User: The target is profilin, a small actin-binding protein, from Rhabditomorpha nematodes. Where does this nanobody sit on it?
Target: MSGWDAYINTITGASPAIKRAAIVDGTSGAVWARTQDANTFSATEAELKKFVSLFDNLSDVPAQGADLEDVHYIVPRTEENLIFGKKDKSGFFAAKTKSAVLIAVYEGENQVSAQVRASVEKLAKYLESIGY
Starting nanobody: QVQLQESGGGLVQAGGSLRLSCAASGITEDTPPMAWYRQTPGKQRERIAIIINVDNPRYVDSVKGRFTISRDDAKNTMYLQMNSLIPEDTAVYYCNLDRLKNLDPEDFWGRGTQVTVSS

Predicted complex (target, then binder):
Amino acid sequence: MSGWDAYINTITGASPAIKRAAIVDGTSGAVWARTQDANTFSATEAELKKFVSLFDNLSDVPAQGADLEDVHYIVPRTEENLIFGKKDKSGFFAAKTKSAVLIAVYEGENQVSAQVRASVEKLAKYLESIGY
Amino acid sequence: QVQLQESGGGLVQAGGSLRLSCAASGITEDTPPMAWYRQTPGKQRERIAIIINVDNPRYVDSVKGRFTISRDDAKNTMYLQMNSLIPEDTAVYYCNLDRLKNLDPEDFWGRGTQVTVSS
Repeated sequence: MSGWDAYINTITGASPAIKRAAIVDGTSGAVWARTQDANTFSATEAELKKFVSLFDNLSDVPAQGADLEDVHYIVPRTEENLIFGKKDKSGFFAAKTKSAVLIAVYEGENQVSAQVRASVEKLAKYLESIGY
Repeated sequence: QVQLQESGGGLVQAGGSLRLSCAASGITEDTPPMAWYRQTPGKQRERIAIIINVDNPRYVDSVKGRFTISRDDAKNTMYLQMNSLIPEDTAVYYCNLDRLKNLDPEDFWGRGTQVTVSS
């Protein structure tokens, strides 16, 4: 457990609202790192392959929503290289880099979700800056 | 305090090989990302290879297939195997360690080692 796990620890440590996180291959959805143990990010390989493919046609995503960990989220809108979903008082942010998709699942509303988004986007920008 | 020390540079004829090493000290993390950069006079440093773990190295096109980055985490040492060298590879080669501290980037650099490829 090394290298990519450090970024998982960084993003979950950025906010107590971030409950689970993963970094996955941007094309295949293969897991490079994820939260484990008590807070395992439990999305399957098949689910992740479908999930990362959502970035291929962002305009269609709000109509269909998104599934992670066998939970269906409403996607109110997408932005360039960003998908975010909501269910009740929880949600996710997923940011695509050149090589990967960074996923953070969080609990909270309004200002909490804005802080989570900022943390996810900051880590994604960093990964792009180092070639991923 | 993180410190990086490159070694293995020198003069080599075109078609030859060199192996660069970067020894890292003062690291409290298991496997921070490490990279090789190079710089020719009058140009900006270029990242040519990066390794986060052994499974996912990245290379720029100009060195892909000729250079191999690797690491020995037990020794906290990164390597660059440089094969089929050409005069255009002449540069100062720098070891870089890049980490996040509270989501802020923090870079560490070695002093550099000169590689000169003669025709």

Reply: It covers profilin's N-terminal and C-terminal helices and the neighbouring chain ends. All structures and binding effects here come from computation, not experiment. Numbering runs sequentially along each chain, without an antibody scheme. Each design mutates the reference, meaning the best nanobody so far.

User: What does p.Asp98Thr + p.Leu100Tyr + p.Pro105Gly do?

Reply: The predicted effect is negative. All three original CDR3 residues lie against profilin's Tyr126, with Asp98 hydrogen bonding to it and Leu100 also reaching target Tyr7 and Thr10. The mutant has no reliable placement, so no single mutation can be blamed.

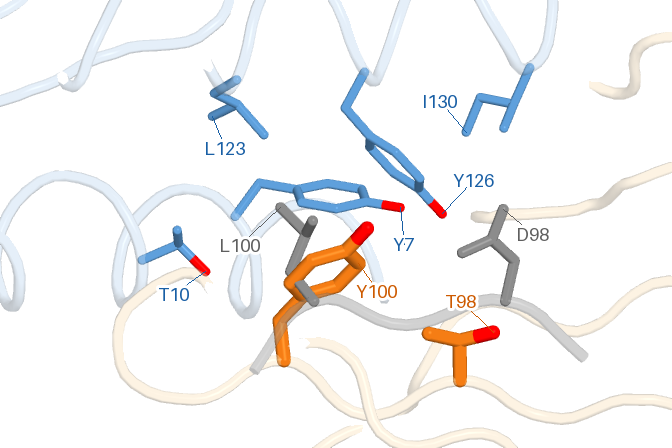
Mutations p.Leu100Tyr + p.Asp98Thr near profilin Tyr7 and Tyr126, with old side chains gray, new ones orange and target residues blue. Dashes in these pictures mark polar contacts in a single prediction; the text counts only contacts that most of the models share.

User: And p.Asn53Asp + p.Asp55Arg + p.Asn56His + p.Pro105Ala?

Reply: Computed binding goes up, and this becomes the reference. In CDR2, Arg55 hydrogen bonds to the backbone of profilin's Trp32, where Asp55 had no stable contact. His56 keeps the backbone bond to target Tyr132 and adds packing and hydrogen bonding with Trp32. Asp53 meets target Trp4 more lightly than Asn53, while Ala105 still rests on Tyr126. Recruiting Trp32 plausibly helps, though no mutation is isolated.

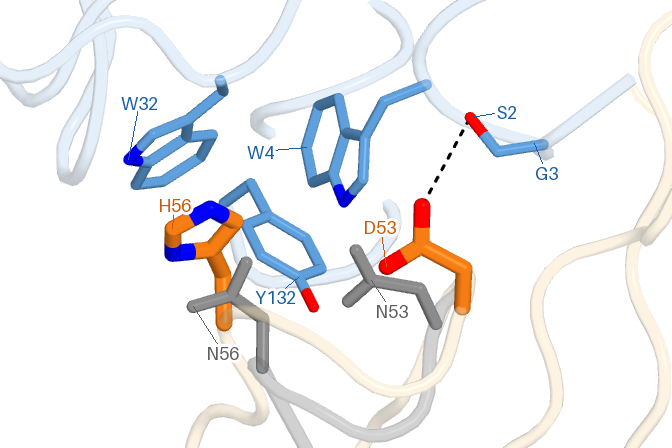
Mutations p.Asn56His + p.Asn53Asp near profilin Trp4, Trp32 and Tyr132.

User: What about p.Arg55Tyr + p.Arg58Asp + p.Leu100Trp?

Reply: Predicted affinity decreases sharply, and no dependable pose emerges. In the reference, CDR2's Arg58 forms a salt bridge with profilin's Asp25, which aspartate might instead repel. The design also removes Arg55's hydrogen bond and may crowd the space Leu100 fills between target Tyr7 and Tyr126.

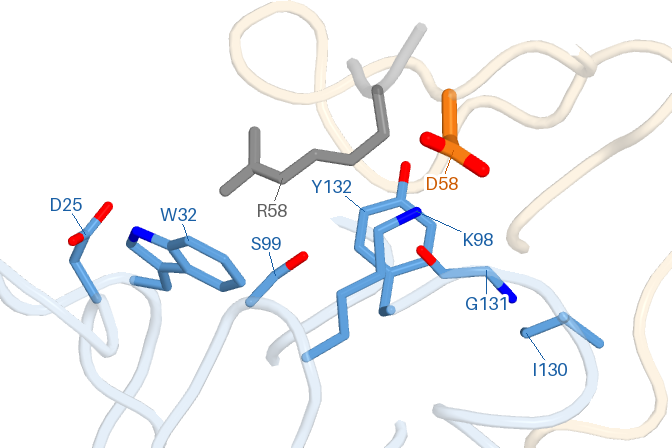
Mutation p.Arg58Asp near profilin Asp25, Trp32 and Tyr132.

User: How does p.Pro33Val + p.Asp53Gly + p.His56Asn fare?

Reply: It scores far below the reference. In CDR1, Val33 meets profilin's Ile130 as proline did, and Gly53 only grazes target Gly3. Asn56 keeps the backbone bond but loses Trp32, while the nanobody's Ile50 leaves target Ile130 and Tyr132. Those packing losses may explain the drop.

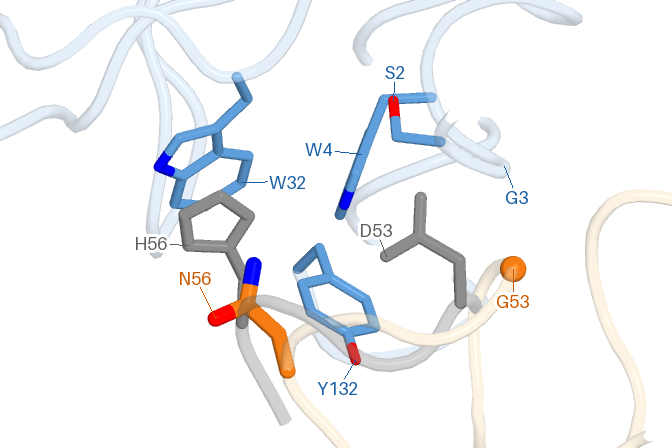
Mutations p.His56Asn + p.Asp53Gly near profilin Trp4, Trp32 and Tyr132.

User: What follows from p.Ile50Arg + p.His56Met + p.Asp98Gln?

Reply: Computed binding goes down steeply, with the pose left uncertain. Arginine puts a charge where CDR2's Ile50 covers profilin's Ile130 and Tyr132. Methionine cannot reproduce His56's side-chain bond to Trp32, and glutamine alters Tyr126's bonding partner. Any of these could contribute.

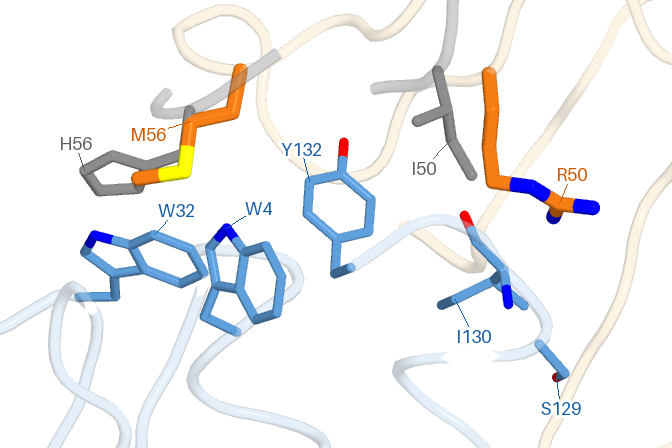
Mutations p.His56Met + p.Ile50Arg near profilin Trp32, Ile130 and Tyr132.

User: And p.Thr31Ala alone?

Reply: The predicted effect is negative. Thr31 in CDR1 just brushes profilin's Gly3, and alanine brushes Ser2 and Gly3. Such faint contacts don't explain the loss.

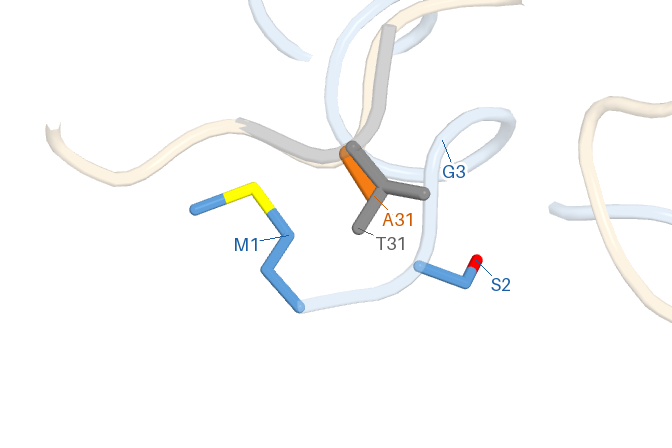
Mutation p.Thr31Ala near profilin Met1, Ser2 and Gly3.

User: What does p.Pro33Ile + p.Asp98Asn + p.Arg99Leu give?

Reply: A large decrease in predicted affinity, without a trustworthy pose. In the reference, Pro33 and Asp98 both touch profilin's Ile130, Asp98 bonds to Tyr126, and Arg99 skims that tyrosine. Extra bulk at 33 or a changed hydrogen bond at 98 could unsettle this patch.

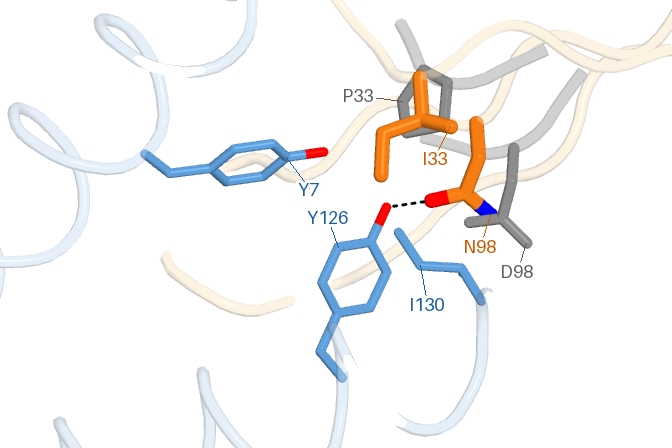
Mutations p.Pro33Ile + p.Asp98Asn near profilin Tyr7, Tyr126 and Ile130.

User: What about p.Arg99Gln?

Reply: Computed binding is about unchanged, so the reference stays. Glutamine gives up arginine's glancing contact with profilin's Tyr126, suggesting this CDR3 side chain contributes little.

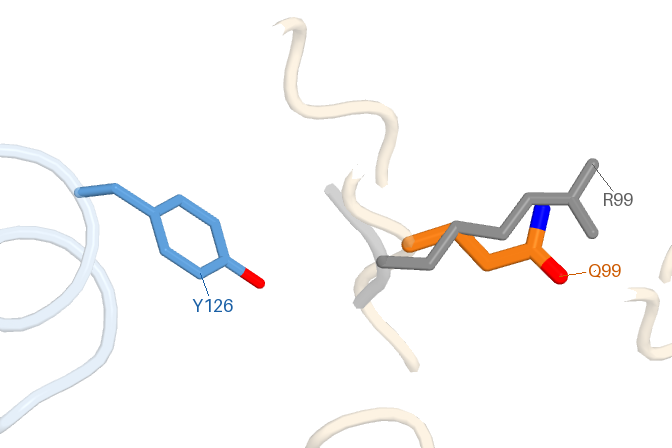
Mutation p.Arg99Gln near profilin Tyr126.

User: How about p.Thr31Ala + p.Pro33Ala + p.Arg58Leu?

Reply: It scores above the reference and replaces it. Leu58 trades arginine's contacts with profilin's Asp25, Trp32 and Ser99 for packing on Gly131, and still covers Tyr132. Both alanines touch the target lightly, and the nanobody's Leu103 gains target Ser119 and Leu123. The salt bridge therefore seems dispensable. Since p.Thr31Ala alone was unfavorable, the gain probably depends on the other mutations.

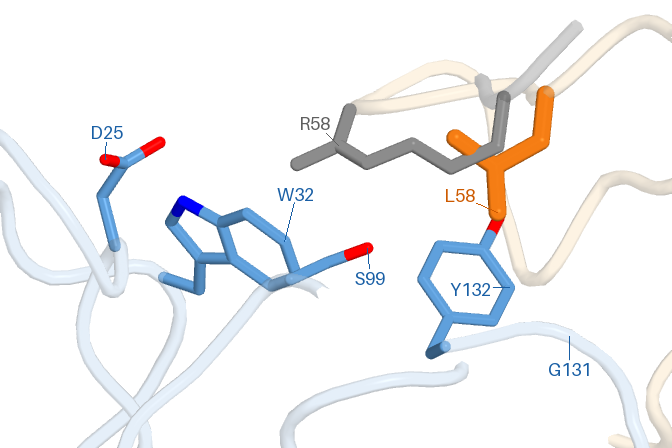
Mutation p.Arg58Leu near profilin Asp25, Gly131 and Tyr132.

User: And p.Arg55Met + p.Leu58Phe + p.Asp98Thr + p.Leu103Val?

Reply: The predicted effect is strongly negative, and the complex has no reliable arrangement. CDR3's Leu103 normally spans profilin's Thr10, Ser119, Lys122 and Leu123, which shorter valine may not manage. Phenylalanine also adds bulk at 58, while the bonding side chains at 55 and 98 are replaced, leaving the cause open.

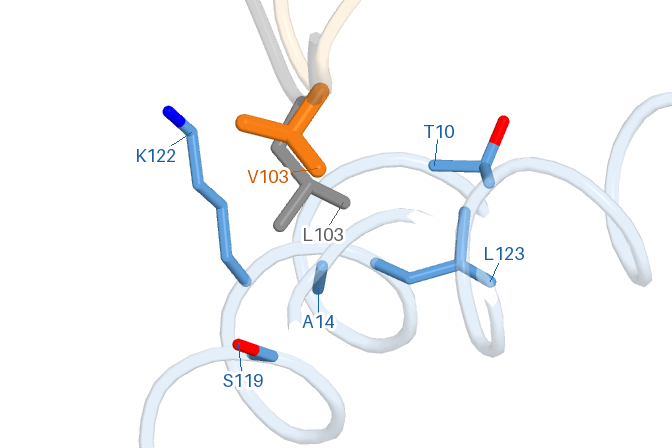
Mutation p.Leu103Val near profilin Thr10, Lys122 and Leu123.

User: What happens with p.Pro32Tyr?

Reply: Predicted affinity increases, making this the new reference. The nanobody's Pro32 had no lasting target contact, but Tyr32 and neighbouring Ala33 now hydrogen bond through their backbones to profilin's Tyr7. Asp53 also settles against target Gly3. Proline lacks an amide hydrogen and restricts the chain, so the benefit may come from freeing CDR1's backbone more than from the new ring.

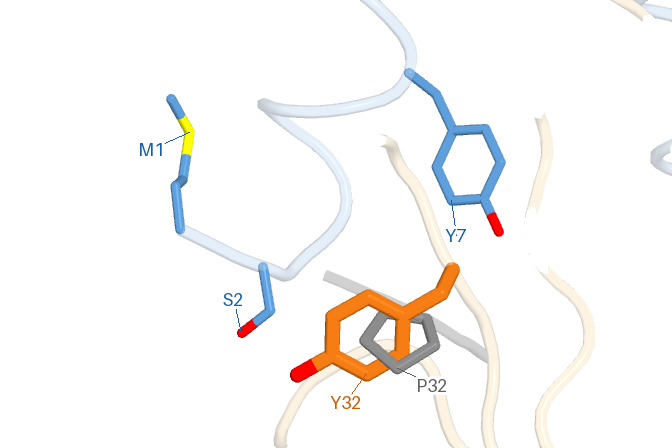
Mutation p.Pro32Tyr near profilin Met1, Ser2 and Tyr7.

User: And p.Leu103His?

Reply: Computed binding goes down. Of leucine's partners on profilin, histidine keeps only Lys122, and CDR1's bonds to Tyr7 disappear too. A flat, polar ring seems to fit between the helices less well than a flexible aliphatic side chain.

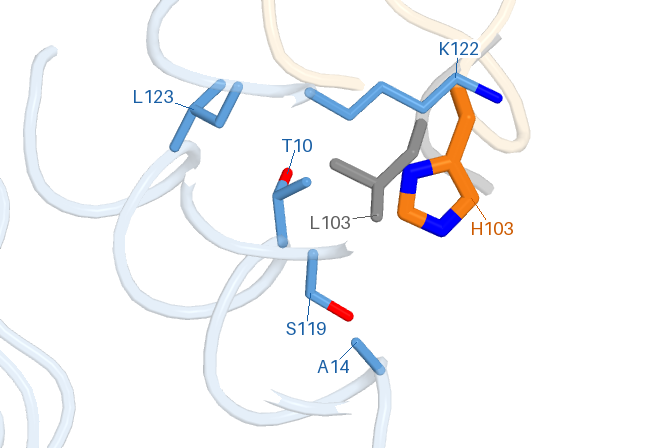
Mutation p.Leu103His near profilin Thr10, Lys122 and Leu123.

User: Where does p.Thr28Pro + p.Tyr32Asn + p.Leu58Val land?

Reply: Far below the reference in predicted binding. Position 28 stays off the interface, Asn32 only grazes profilin's Tyr7, and Ala33 loses its bond there. Val58 retains target Tyr132 but not Gly131. New CDR2 backbone bonds to Tyr132 apparently fail to compensate, and merely avoiding proline at 32 may not suffice.

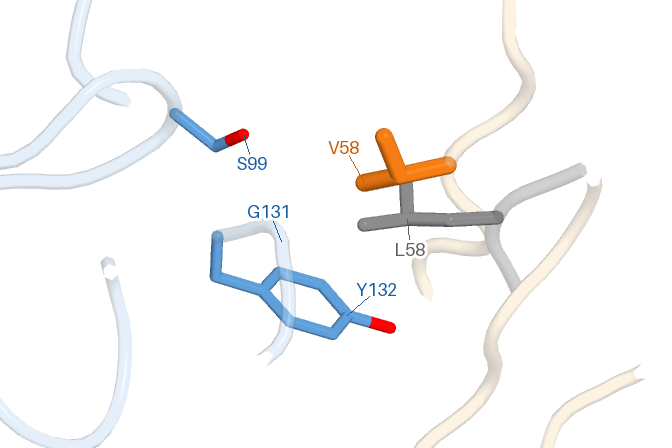
Mutation p.Leu58Val near profilin Ser99, Gly131 and Tyr132.

User: What about p.Ile52Arg + p.Arg55Asn + p.Leu58Asp?

Reply: Predicted affinity decreases greatly. CDR2's Ile52 nestles among profilin's Gly3, Trp4, Tyr7 and Tyr132, whereas arginine shifts to Ile130 and Tyr132. Asn55 moves from target Trp4 and Trp32 to Tyr132, Asp58 loses steady contact, and CDR1's bonds to Tyr7 vanish. Charges probably suit this aromatic surface poorly at 52.

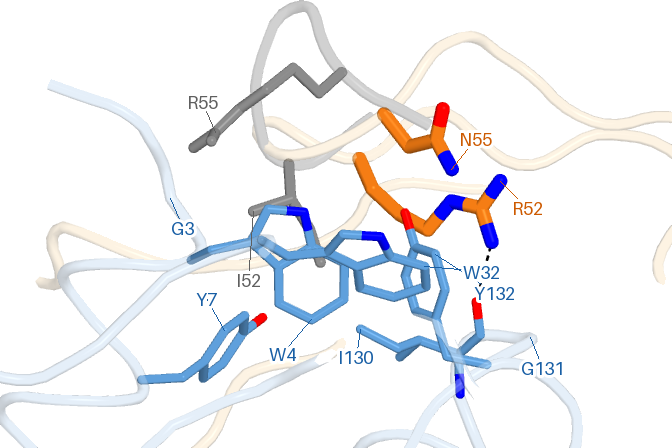
Mutations p.Ile52Arg + p.Arg55Asn near profilin Trp4, Tyr7 and Tyr132.

User: What is the effect of p.Leu100Arg?

Reply: Computed binding goes down sharply. Arginine still lies against profilin's Tyr7 and Tyr126 but loses Thr10, while CDR1 loses its hold on target Ala6 and Tyr7. This spot appears to need compact hydrophobic packing, which may also support the adjacent loop.

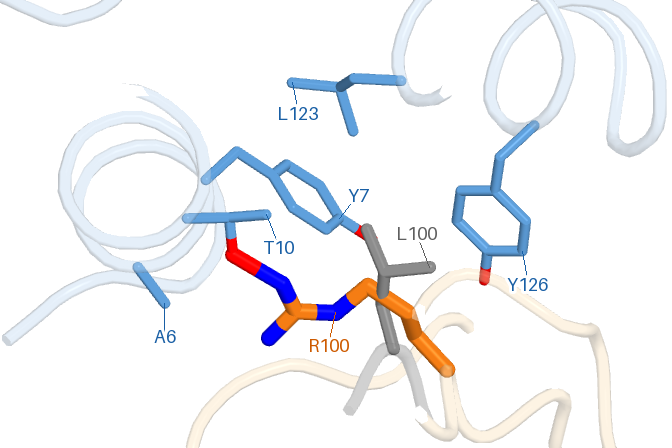
Mutation p.Leu100Arg near profilin Tyr7, Thr10 and Tyr126.

User: And p.Pro57Trp?

Reply: The design scores below the reference. Either residue only skims profilin's Tyr132. Nanobody His56 gains contacts with target Trp4 and Tyr132, but Asp53 loses its Gly3 packing and Trp4 backbone bond, and Tyr32 its bond to Tyr7. Proline may help by shaping CDR2.

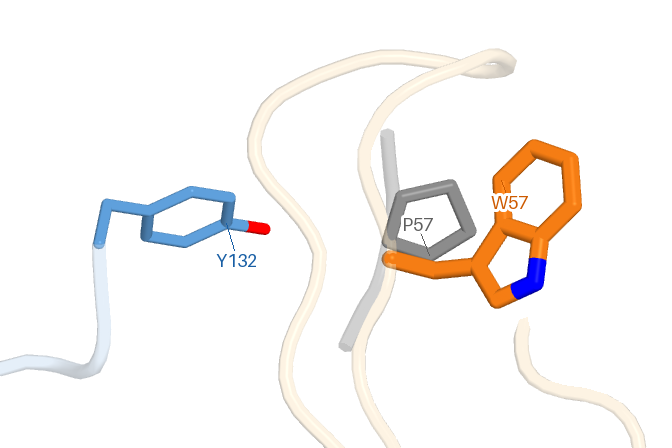
Mutation p.Pro57Trp near profilin Tyr132.

User: How does p.Arg55Glu + p.Asp104Asn + p.Asp107Thr compare?

Reply: The predicted effect is roughly neutral, and the reference stands. Glu55 drops arginine's bonds to profilin's Trp4 and Trp32. In CDR3, Asn104 swaps the salt bridge with target Lys122 for a hydrogen bond, Asp98 loses a bond to Tyr126, and position 107 stays clear of the target. These polar contacts look negotiable, though opposing effects could cancel.

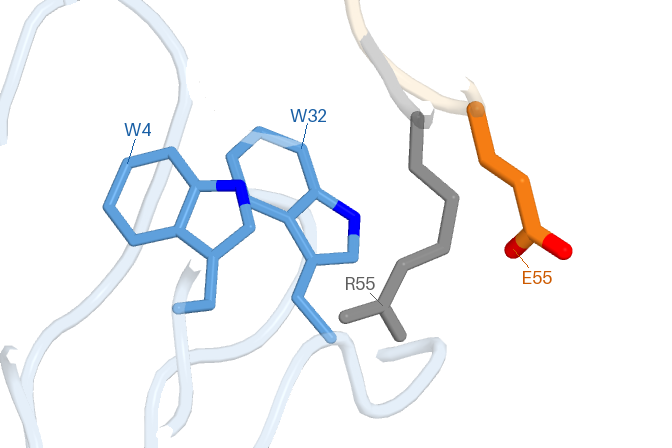
Mutation p.Arg55Glu near profilin Trp4 and Trp32.

User: Which design is best overall?

Reply: The reference carrying p.Thr31Ala + p.Pro32Tyr + p.Pro33Ala + p.Asn53Asp + p.Asp55Arg + p.Asn56His + p.Arg58Leu + p.Pro105Ala. It scores far above the start, with a confidently predicted interface.
Final nanobody: QVQLQESGGGLVQAGGSLRLSCAASGITEDAYAMAWYRQTPGKQRERIAIIIDVRHPLYVDSVKGRFTISRDDAKNTMYLQMNSLIPEDTAVYYCNLDRLKNLDAEDFWGRGTQVTVSS

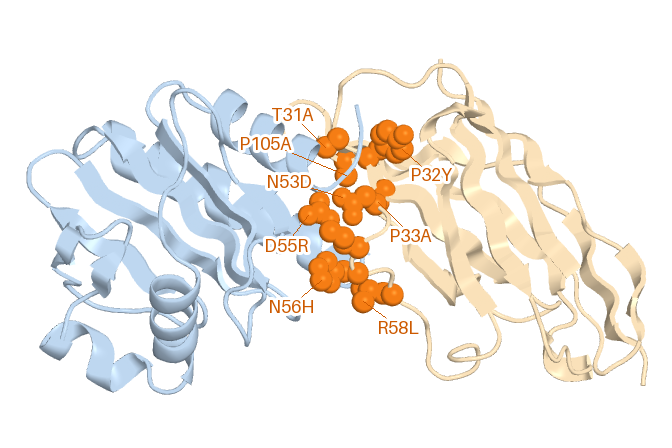
The final complex, with profilin pale blue, the nanobody pale orange and side chains differing from the start as orange spheres.

User: What does this target want from a binder?

Reply: The predictions favor aliphatic side chains against its aromatic surface. Leu100 sits between profilin's Tyr7 and Tyr126, and Leu103 bridges the helices, both supported by single mutations. Ile50, Ile52 and Leu58 gather around target Tyr132, though their evidence comes from combined mutations.

Around that core, they favor Tyr32 and a small Ala33 offering backbone bonds to profilin's Tyr7, His56 against its Trp32, Asp98 against its Tyr126, and proline at 57. Nanobody positions 55, 99, 104 and 107 look more tolerant. The predictions argue against arginine at 100, histidine at 103 and, less directly, arginine at 50 or 52 and aspartate at 58. Mutations that loosen CDR1 from profilin's Tyr7 also consistently accompany weaker computed binding.